# Editing a nanobody against Nuclear receptor 2C2-associated protein

The target is Nuclear receptor 2C2-associated protein from Mortierellaceae.

Target sequence: MTSLLNTDCRIKVSSVLNRETALYGKQFLTDDSEETCWNSESGSPQFIVMDFGRKVQVETIQLMFQGGFQVPETQGMTTSRVKIIFESSTDFFGRITIYKLDILGHDV

Starting nanobody, numbered sequentially: QVQLQESGGGLVQPGGSLRLSCAASGTIVSISDMGWYRQAPGKERELVASILSRGAIHYAESVEGRFTISRDNVKNTLYLQMNSLKPEDTAMYYCRDIPLDSWGQGTQVTVSS

In silico complex, binder last:
Amino acid sequence: MTSLLNTDCRIKVSSVLNRETALYGKQFLTDDSEETCWNSESGSPQFIVMDFGRKVQVETIQLMFQGGFQVPETQGMTTSRVKIIFESSTDFFGRITIYKLDILGHDV
Amino acid sequence: QVQLQESGGGLVQPGGSLRLSCAASGTIVSISDMGWYRQAPGKERELVASILSRGAIHYAESVEGRFTISRDNVKNTLYLQMNSLKPEDTAMYYCRDIPLDSWGQGTQVTVSS
Repeated sequence: MTSLLNTDCRIKVSSVLNRETALYGKQFLTDDSEETCWNSESGSPQFIVMDFGRKVQVETIQLMFQGGFQVPETQGMTTSRVKIIFESSTDFFGRITIYKLDILGHDV
Repeated sequence: QVQLQESGGGLVQPGGSLRLSCAASGTIVSISDMGWYRQAPGKERELVASILSRGAIHYAESVEGRFTISRDNVKNTLYLQMNSLKPEDTAMYYCRDIPLDSWGQGTQVTVSS
């Protein structure tokens, strides 16, 4: 079981706070830093789309929020694309802040 | 309510140095994402440097290696040390609490011989 996020994986996000991608852009989801983040605009829903460019078997999704990691189970979903939808936020302004994203699984 | 007051601007020769300060109230500099922006006449306001709550620092390419952003948690103050100043650094410099979209009134930096 290995990370499915590589240089061929395309990531899109729904929005970036103030459109300041140098501060809060999608690149900070996978840069191996816990000090940088993707930070969305206010409002719901917000989302992350990952296109693997290939078929994969997704086992685990890891998300680091300000308060820690969440690890939802997918139980072997086979796909080439994943969309993570954030329908609400505990942030006062209704923004999503993600410090780290990883998807673990197997190539098919 | 957030209040940000910049100081330390002035006239300096090329190659000189200035240190800008931003005294803050109504926010805690050490736990917010803070930034320095500048606006030259006839140009759009641009990010110069930022320091995020968890410590990540970013510089614009035009100032990297010459400018240093820092903060003093005791004084609740954001700083910008500007070394090797160039005429193109001439601008009004603004402190910002980024998530709150709160701006100071600015301090003028002028670099000329």

All structures and effects on binding here are computed, not measured.

## R54I + L100W

Only variants predicted to improve binding are worth keeping. Does R54I + L100W qualify?

Result: It doesn't; predicted binding falls sharply. In CDR2, R54 hydrogen-bonds to the backbone of target E34 and Q66 and rests against target E35 and Y99. In CDR3, L100 touches target F93. The variant has no reliable docked position. Isoleucine cannot make arginine's side-chain hydrogen bonds, though the bulky tryptophan may also contribute.

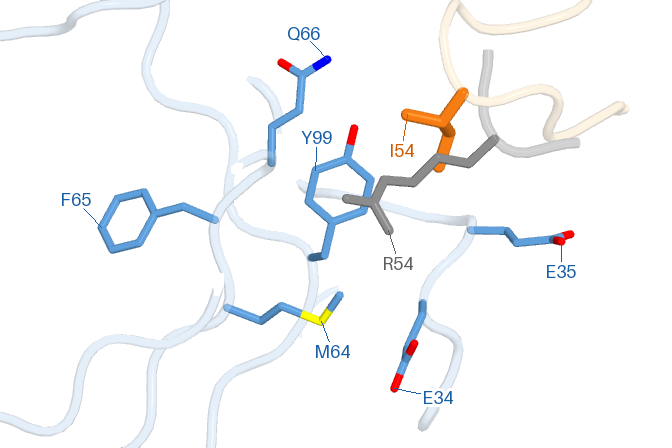
R54I near target E34, E35, Q66 and Y99, with the old side chain gray, the new one orange and target residues blue. These views use one predicted model apiece and draw its polar contacts as dashes; the description keeps to bonds found in a majority of the models.

## P99F

What is the predicted effect of P99F on binding?

Result: Negative, and strongly so. The backbone of CDR3 residue P99 hydrogen-bonds to target R95. With phenylalanine, the complex cannot be modelled confidently; perhaps the aromatic ring fits poorly here.

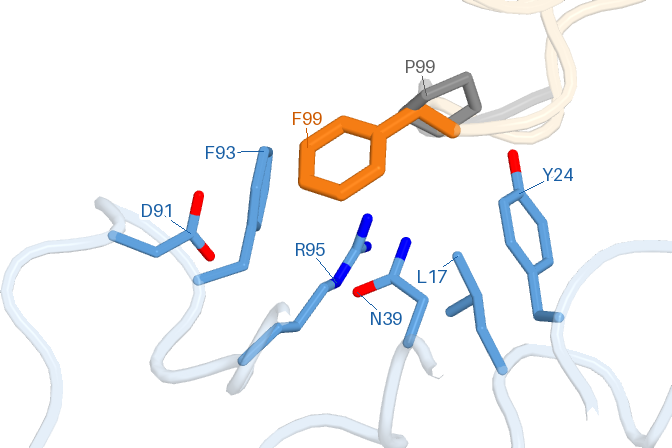
P99F near target Y24, F93 and R95.

## R54Y + G55N

Might R54Y + G55N be expected to bind more poorly?

Result: Yes, much poorer binding is expected. Tyrosine removes the positive charge of binder R54 beside target E35, while asparagine adds a side chain where CDR2's G55 only grazes that glutamate. No dependable binding arrangement emerges, and either edit could be responsible.

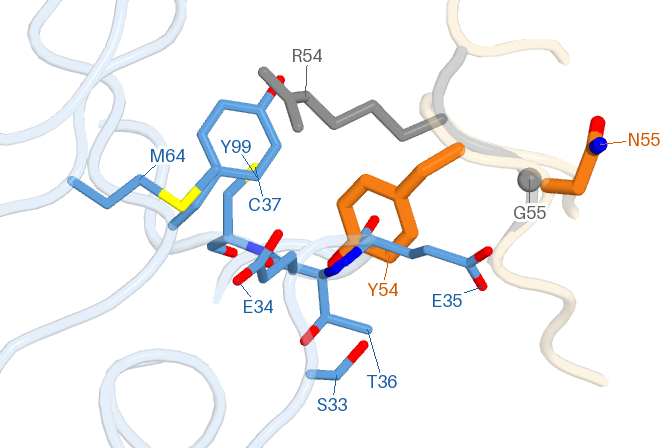
R54Y + G55N overlaid on the earlier design's pose, near target E34, E35 and Y99.

## D33P + G55S + A56V

Does D33P + G55S + A56V weaken or strengthen the predicted grip?

Result: It weakens it greatly. Proline cannot reproduce the hydrogen bond from CDR1's D33 to target Y24. The other edits enlarge CDR2 residues, G55 beside target E35 and A56 against target E35 and T36. The variant's placement is uncertain, and the three effects cannot be separated.

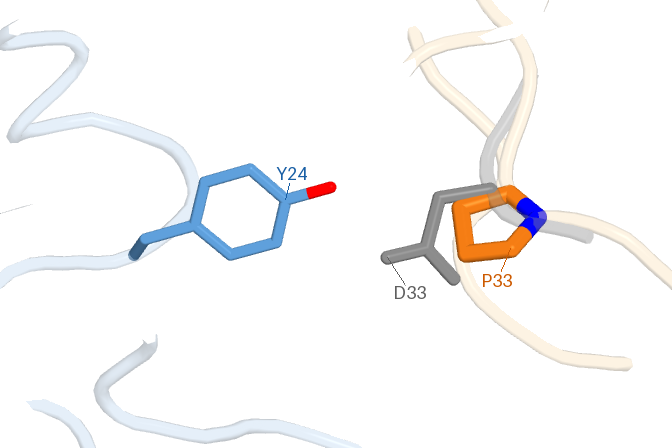
D33P overlaid on the earlier design's pose, near target Y24.

## S53D + H58Y + D101N

Does S53D + H58Y + D101N help or harm modelled binding?

Result: It harms it badly, leaving no trustworthy complex. In CDR2, S53 originally brushes target Y99 and H58 lies against target L23; CDR3's D101 has no lasting contact. An aspartate at 53 might be unwelcome near the target's acidic E34–E35 loop, but this variant does not isolate it.

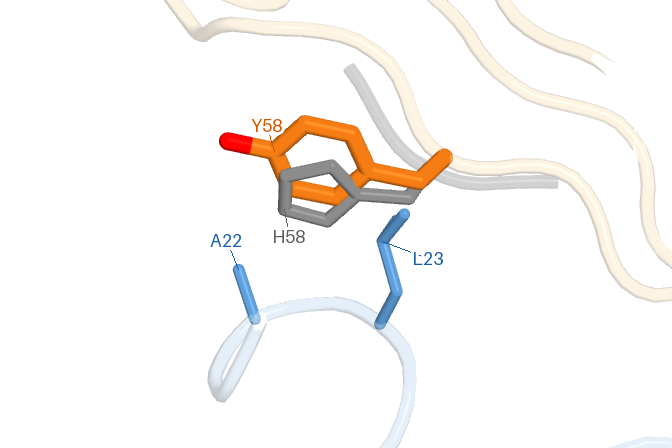
H58Y near target A22 and L23.

## S50I + L52F + I98E

After S50I + L52F + I98E, is the binder predicted to attach better?

Result: No, it should attach less well. In CDR2, I50 packs against target L23, which serine only skimmed, and F52 adds L23 to leucine's contact with target Y24. In CDR3, E98 trades isoleucine's packing on Y24 for hydrogen bonds to target N18, bringing a negative charge close to target E20.

Elsewhere, binder I31 and P99 gain contacts with target F92 and F93, respectively, while binder R54 loses target E35 and binder A56 loses target T36. Repulsion and lost packing plausibly outweigh the gains.

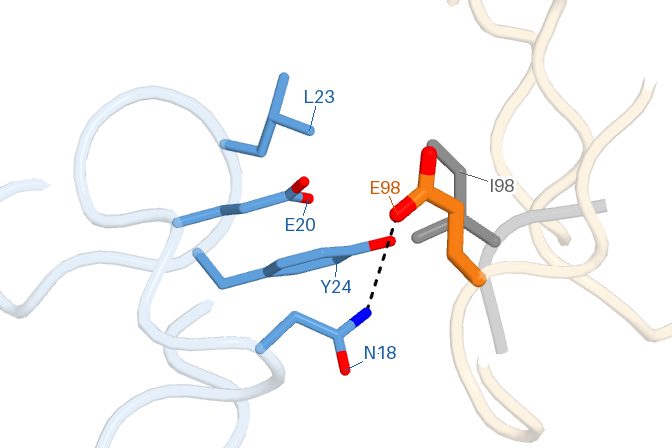
I98E near target N18, E20, L23 and Y24.

## D33W + R96N + P99D

Does D33W + R96N + P99D qualify as a predicted improvement?

Result: It doesn't; modelled binding drops steeply. The edits alter three binder contacts: D33's hydrogen bond to target Y24, the salt bridge from CDR3's R96 to target E20, and P99's backbone bond to target R95. With no credible complex, the cause remains open.

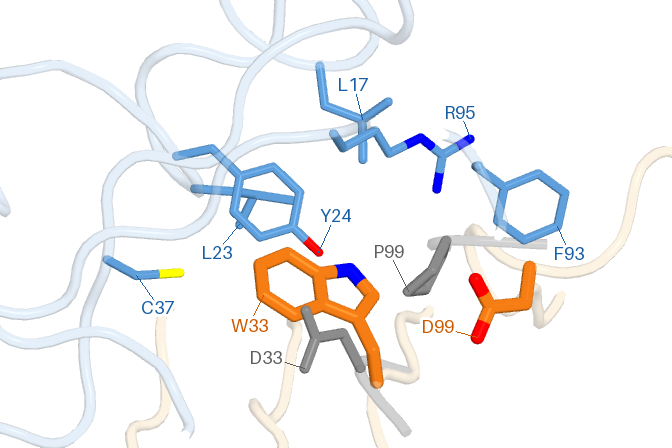
D33W and P99D overlaid on the earlier design's pose, near target Y24, F93 and R95.

## D33E

What is the computed effect of D33E on binding?

Result: Strongly negative. Glutamate keeps the charge of binder D33 and adds just one methylene group, yet the nanobody no longer docks convincingly. The hydrogen bond to target Y24 probably depends on aspartate's shorter reach.

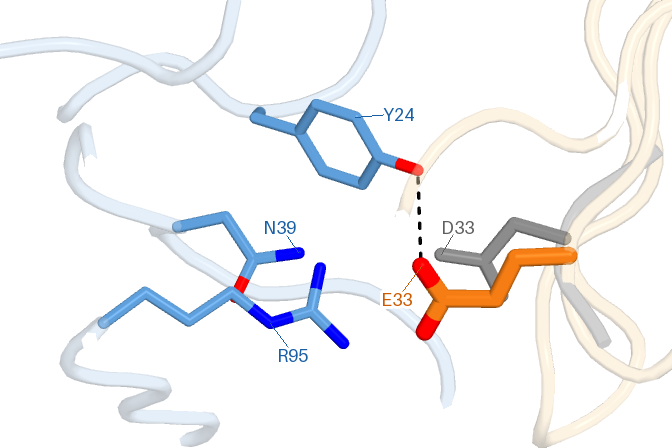
D33E near target Y24, N39 and R95.

## R54L + I98F + L100R

Should R54L + I98F + L100R be expected to bind more poorly?

Result: Yes, far poorer binding is predicted, with no reliable placement. Leucine forfeits binder R54's hydrogen bonds to target E34 and Q66. Phenylalanine enlarges the side chain against target Y24, and arginine puts a charge beside target F93. Every R54 replacement tried has fared badly, though always alongside other edits.

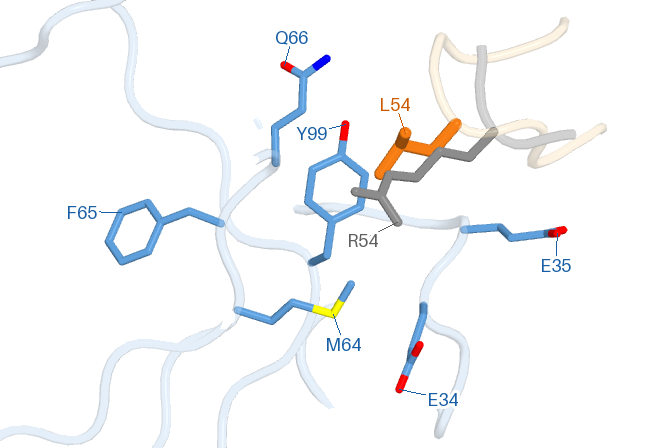
R54L near target E34, E35, Q66 and Y99.

## G55K

Does G55K loosen or tighten the modelled grip?

Result: It loosens it greatly. Binder G55 lightly touches target E35, so a lysine might seem complementary, but no convincing complex forms. The loop may need glycine's backbone freedom or lack room for a side chain.

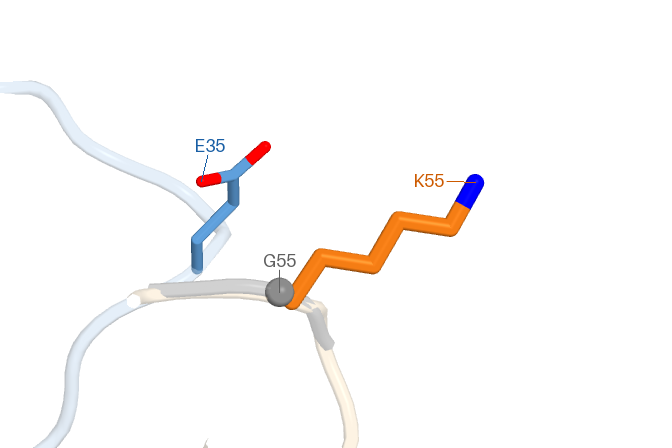
G55K near target E35.

## R96H + I98Q

Does R96H + I98Q help or harm predicted binding?

Result: It harms it severely. Short, mostly neutral histidine is ill suited to binder R96's salt bridge with target E20, and polar glutamine replaces the hydrophobic I98 against target Y24. The docking becomes unreliable, and neither edit can be singled out.

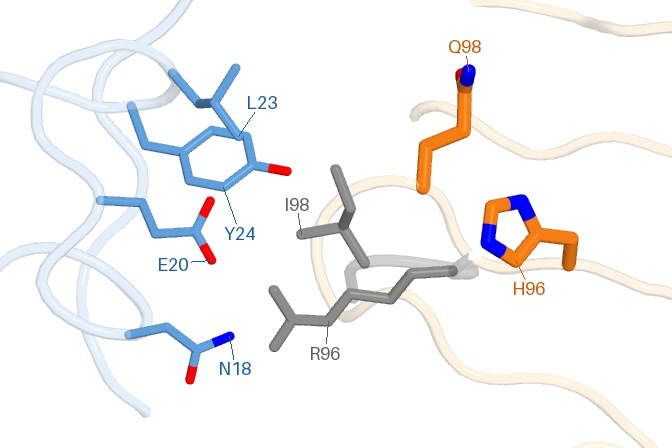
R96H + I98Q near target N18, E20, L23 and Y24.

## A56K

With A56K, is the binder expected to attach better than before?

Result: No, it should attach far less well. Binder A56 nestles against target E35 and T36, whereas the lysine variant finds no dependable position. The contacts do not explain this, but a nearby acid evidently does not guarantee that a positive charge will help.

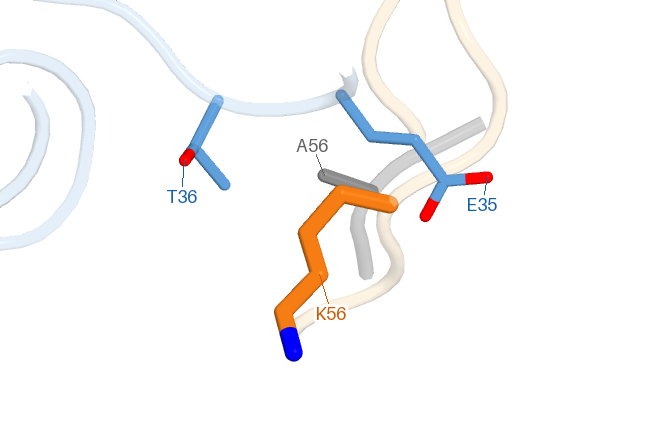
A56K near target E35 and T36.

## G55F

Does G55F earn a place by improving predicted binding?

Result: It doesn't; predicted binding falls a long way. Phenylalanine beside target E35 leaves the complex unresolved, as lysine did. Two such different side chains giving the same outcome suggest that the binder needs glycine's small size or flexibility here.

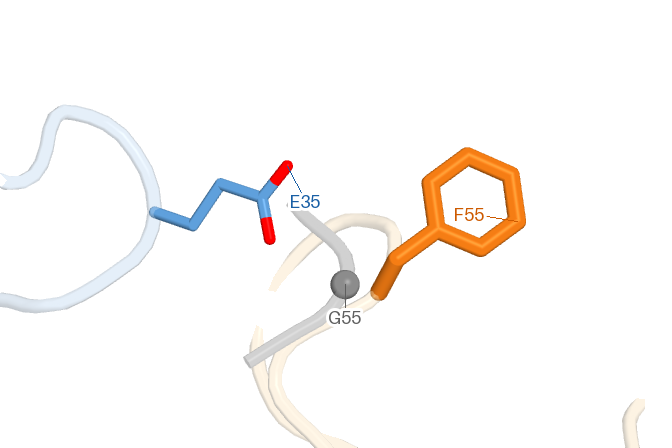
G55F near target E35.

## S50H

What is the predicted effect of S50H, in brief?

Result: Very negative. Binder S50 just reaches target L23, and histidine yields no confident model. Isoleucine at this position still allowed docking, so the trouble may be a rigid, polar ring beside leucine rather than size alone.

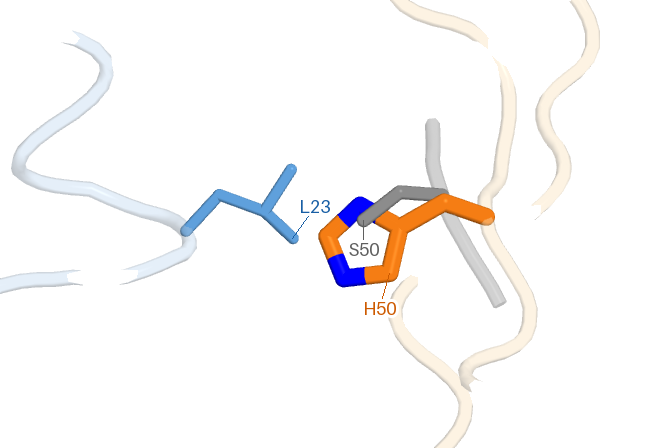
S50H near target L23.

## S53R + H58Y

Might S53R + H58Y be expected to bind more poorly?

Result: No; it should bind better, and it becomes the best design so far. Binder Y58 keeps histidine's contact with target L23 and extends to target A22, plausibly covering more of this hydrophobic helical patch. Binder R53 lightly touches target Q66 as well as Y99, and its charge may suit the nearby acidic loop.

H58Y also appeared in the much poorer S53D + H58Y + D101N, so its companions matter. Neither edit earns the credit alone; both carry forward.

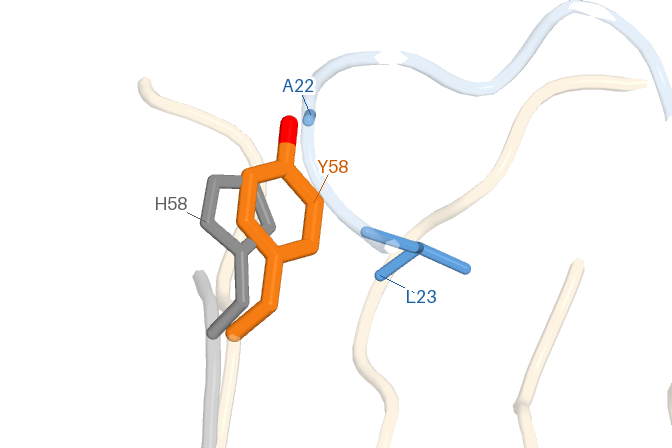
H58Y near target A22 and L23.

## L100S

Does L100S weaken or strengthen the predicted grip?

Result: It strengthens it, giving a new best design so far. Binder S100 still touches target F93, as leucine did, and neighbouring binder P99 now packs against that ring too. The smaller side chain may let CDR3 settle closer, consistent with the poor showing of variants carrying tryptophan or arginine here.

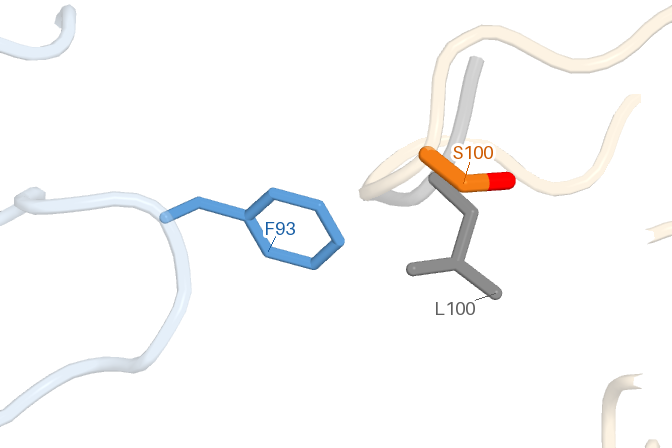
L100S near target F93.

## S32N + A56W + P99I

Does S32N + A56W + P99I help or harm modelled binding?

Result: Neither, really, so these edits are not adopted. Binder W56 retains alanine's contacts with target E35 and T36 and adds target L23 and F28. Binder I99 preserves proline's packing on target F93 and backbone bond to target R95. CDR1 position 32 has no persistent contact before or after.

More contacts bring no net gain here. Since tryptophan fits at 56, bulk alone is unlikely to explain the A56K outcome.

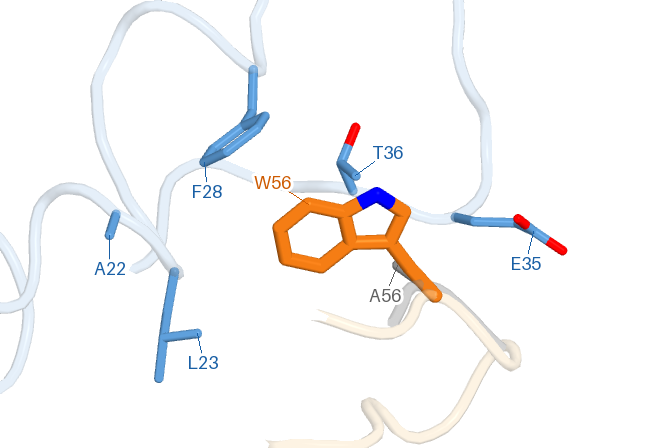
A56W near target L23, F28, E35 and T36.

## I31N + R96K + P99I

After I31N + R96K + P99I, is the binder predicted to attach better?

Result: Yes, it should attach better, and all three edits are kept. Binder K96 gives up arginine's salt bridge to target E20 and only grazes target N18. Binder I99 maintains proline's contacts with target F93 and R95, while CDR1 position 31 has no steady partner as either residue.

The contacts do not explain the gain, and no edit is isolated. The salt bridge appears dispensable in this setting.

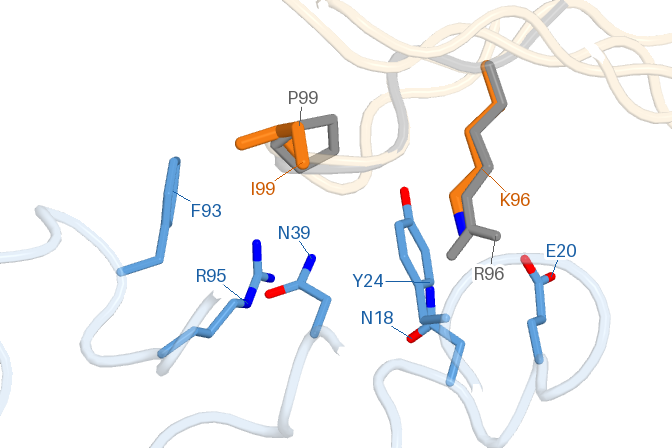
R96K and P99I near target N18, E20, F93 and R95.

## The overall best design

The best design carries I31N + S53R + H58Y + R96K + P99I + L100S. It has a confidently modelled interface and is predicted to bind far better than the start.

Final sequence: QVQLQESGGGLVQPGGSLRLSCAASGTIVSNSDMGWYRQAPGKERELVASILRRGAIYYAESVEGRFTISRDNVKNTLYLQMNSLKPEDTAMYYCKDIISDSWGQGTQVTVSS

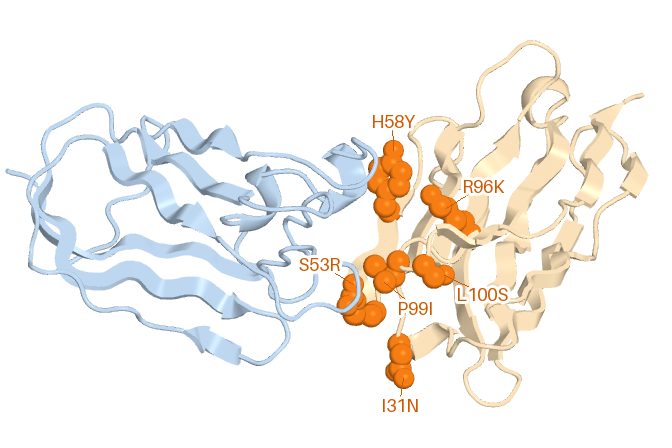
The final complex, with the target pale blue, the binder pale orange and side chains that differ from the start as orange spheres.

## What this target wants from a binder

The predictions favor hydrophobic cover for the target's A22–Y24 patch. Binder L47, S50 and Y58 meet L23, with Y58 also reaching A22, while binder L52 and I98 meet Y24. Polar anchors accompany this packing: the short acid D33 bonds to target Y24, and framework Y37 to target E20.

Along the target's E34–T36 loop, the predictions favor keeping binder R54 for its hydrogen bonds and G55 beside it, with alanine sufficient at 56. Near target F93 and R95, they favor proline or isoleucine at binder position 99, preserving the backbone bond, and a small serine at 100.

They disfavor lengthening binder D33, adding side chains at 55, and placing histidine at 50, lysine at 56 or phenylalanine at 99. Acids at binder positions 53 and 98 also look unfavorable, though that evidence comes only from combined edits.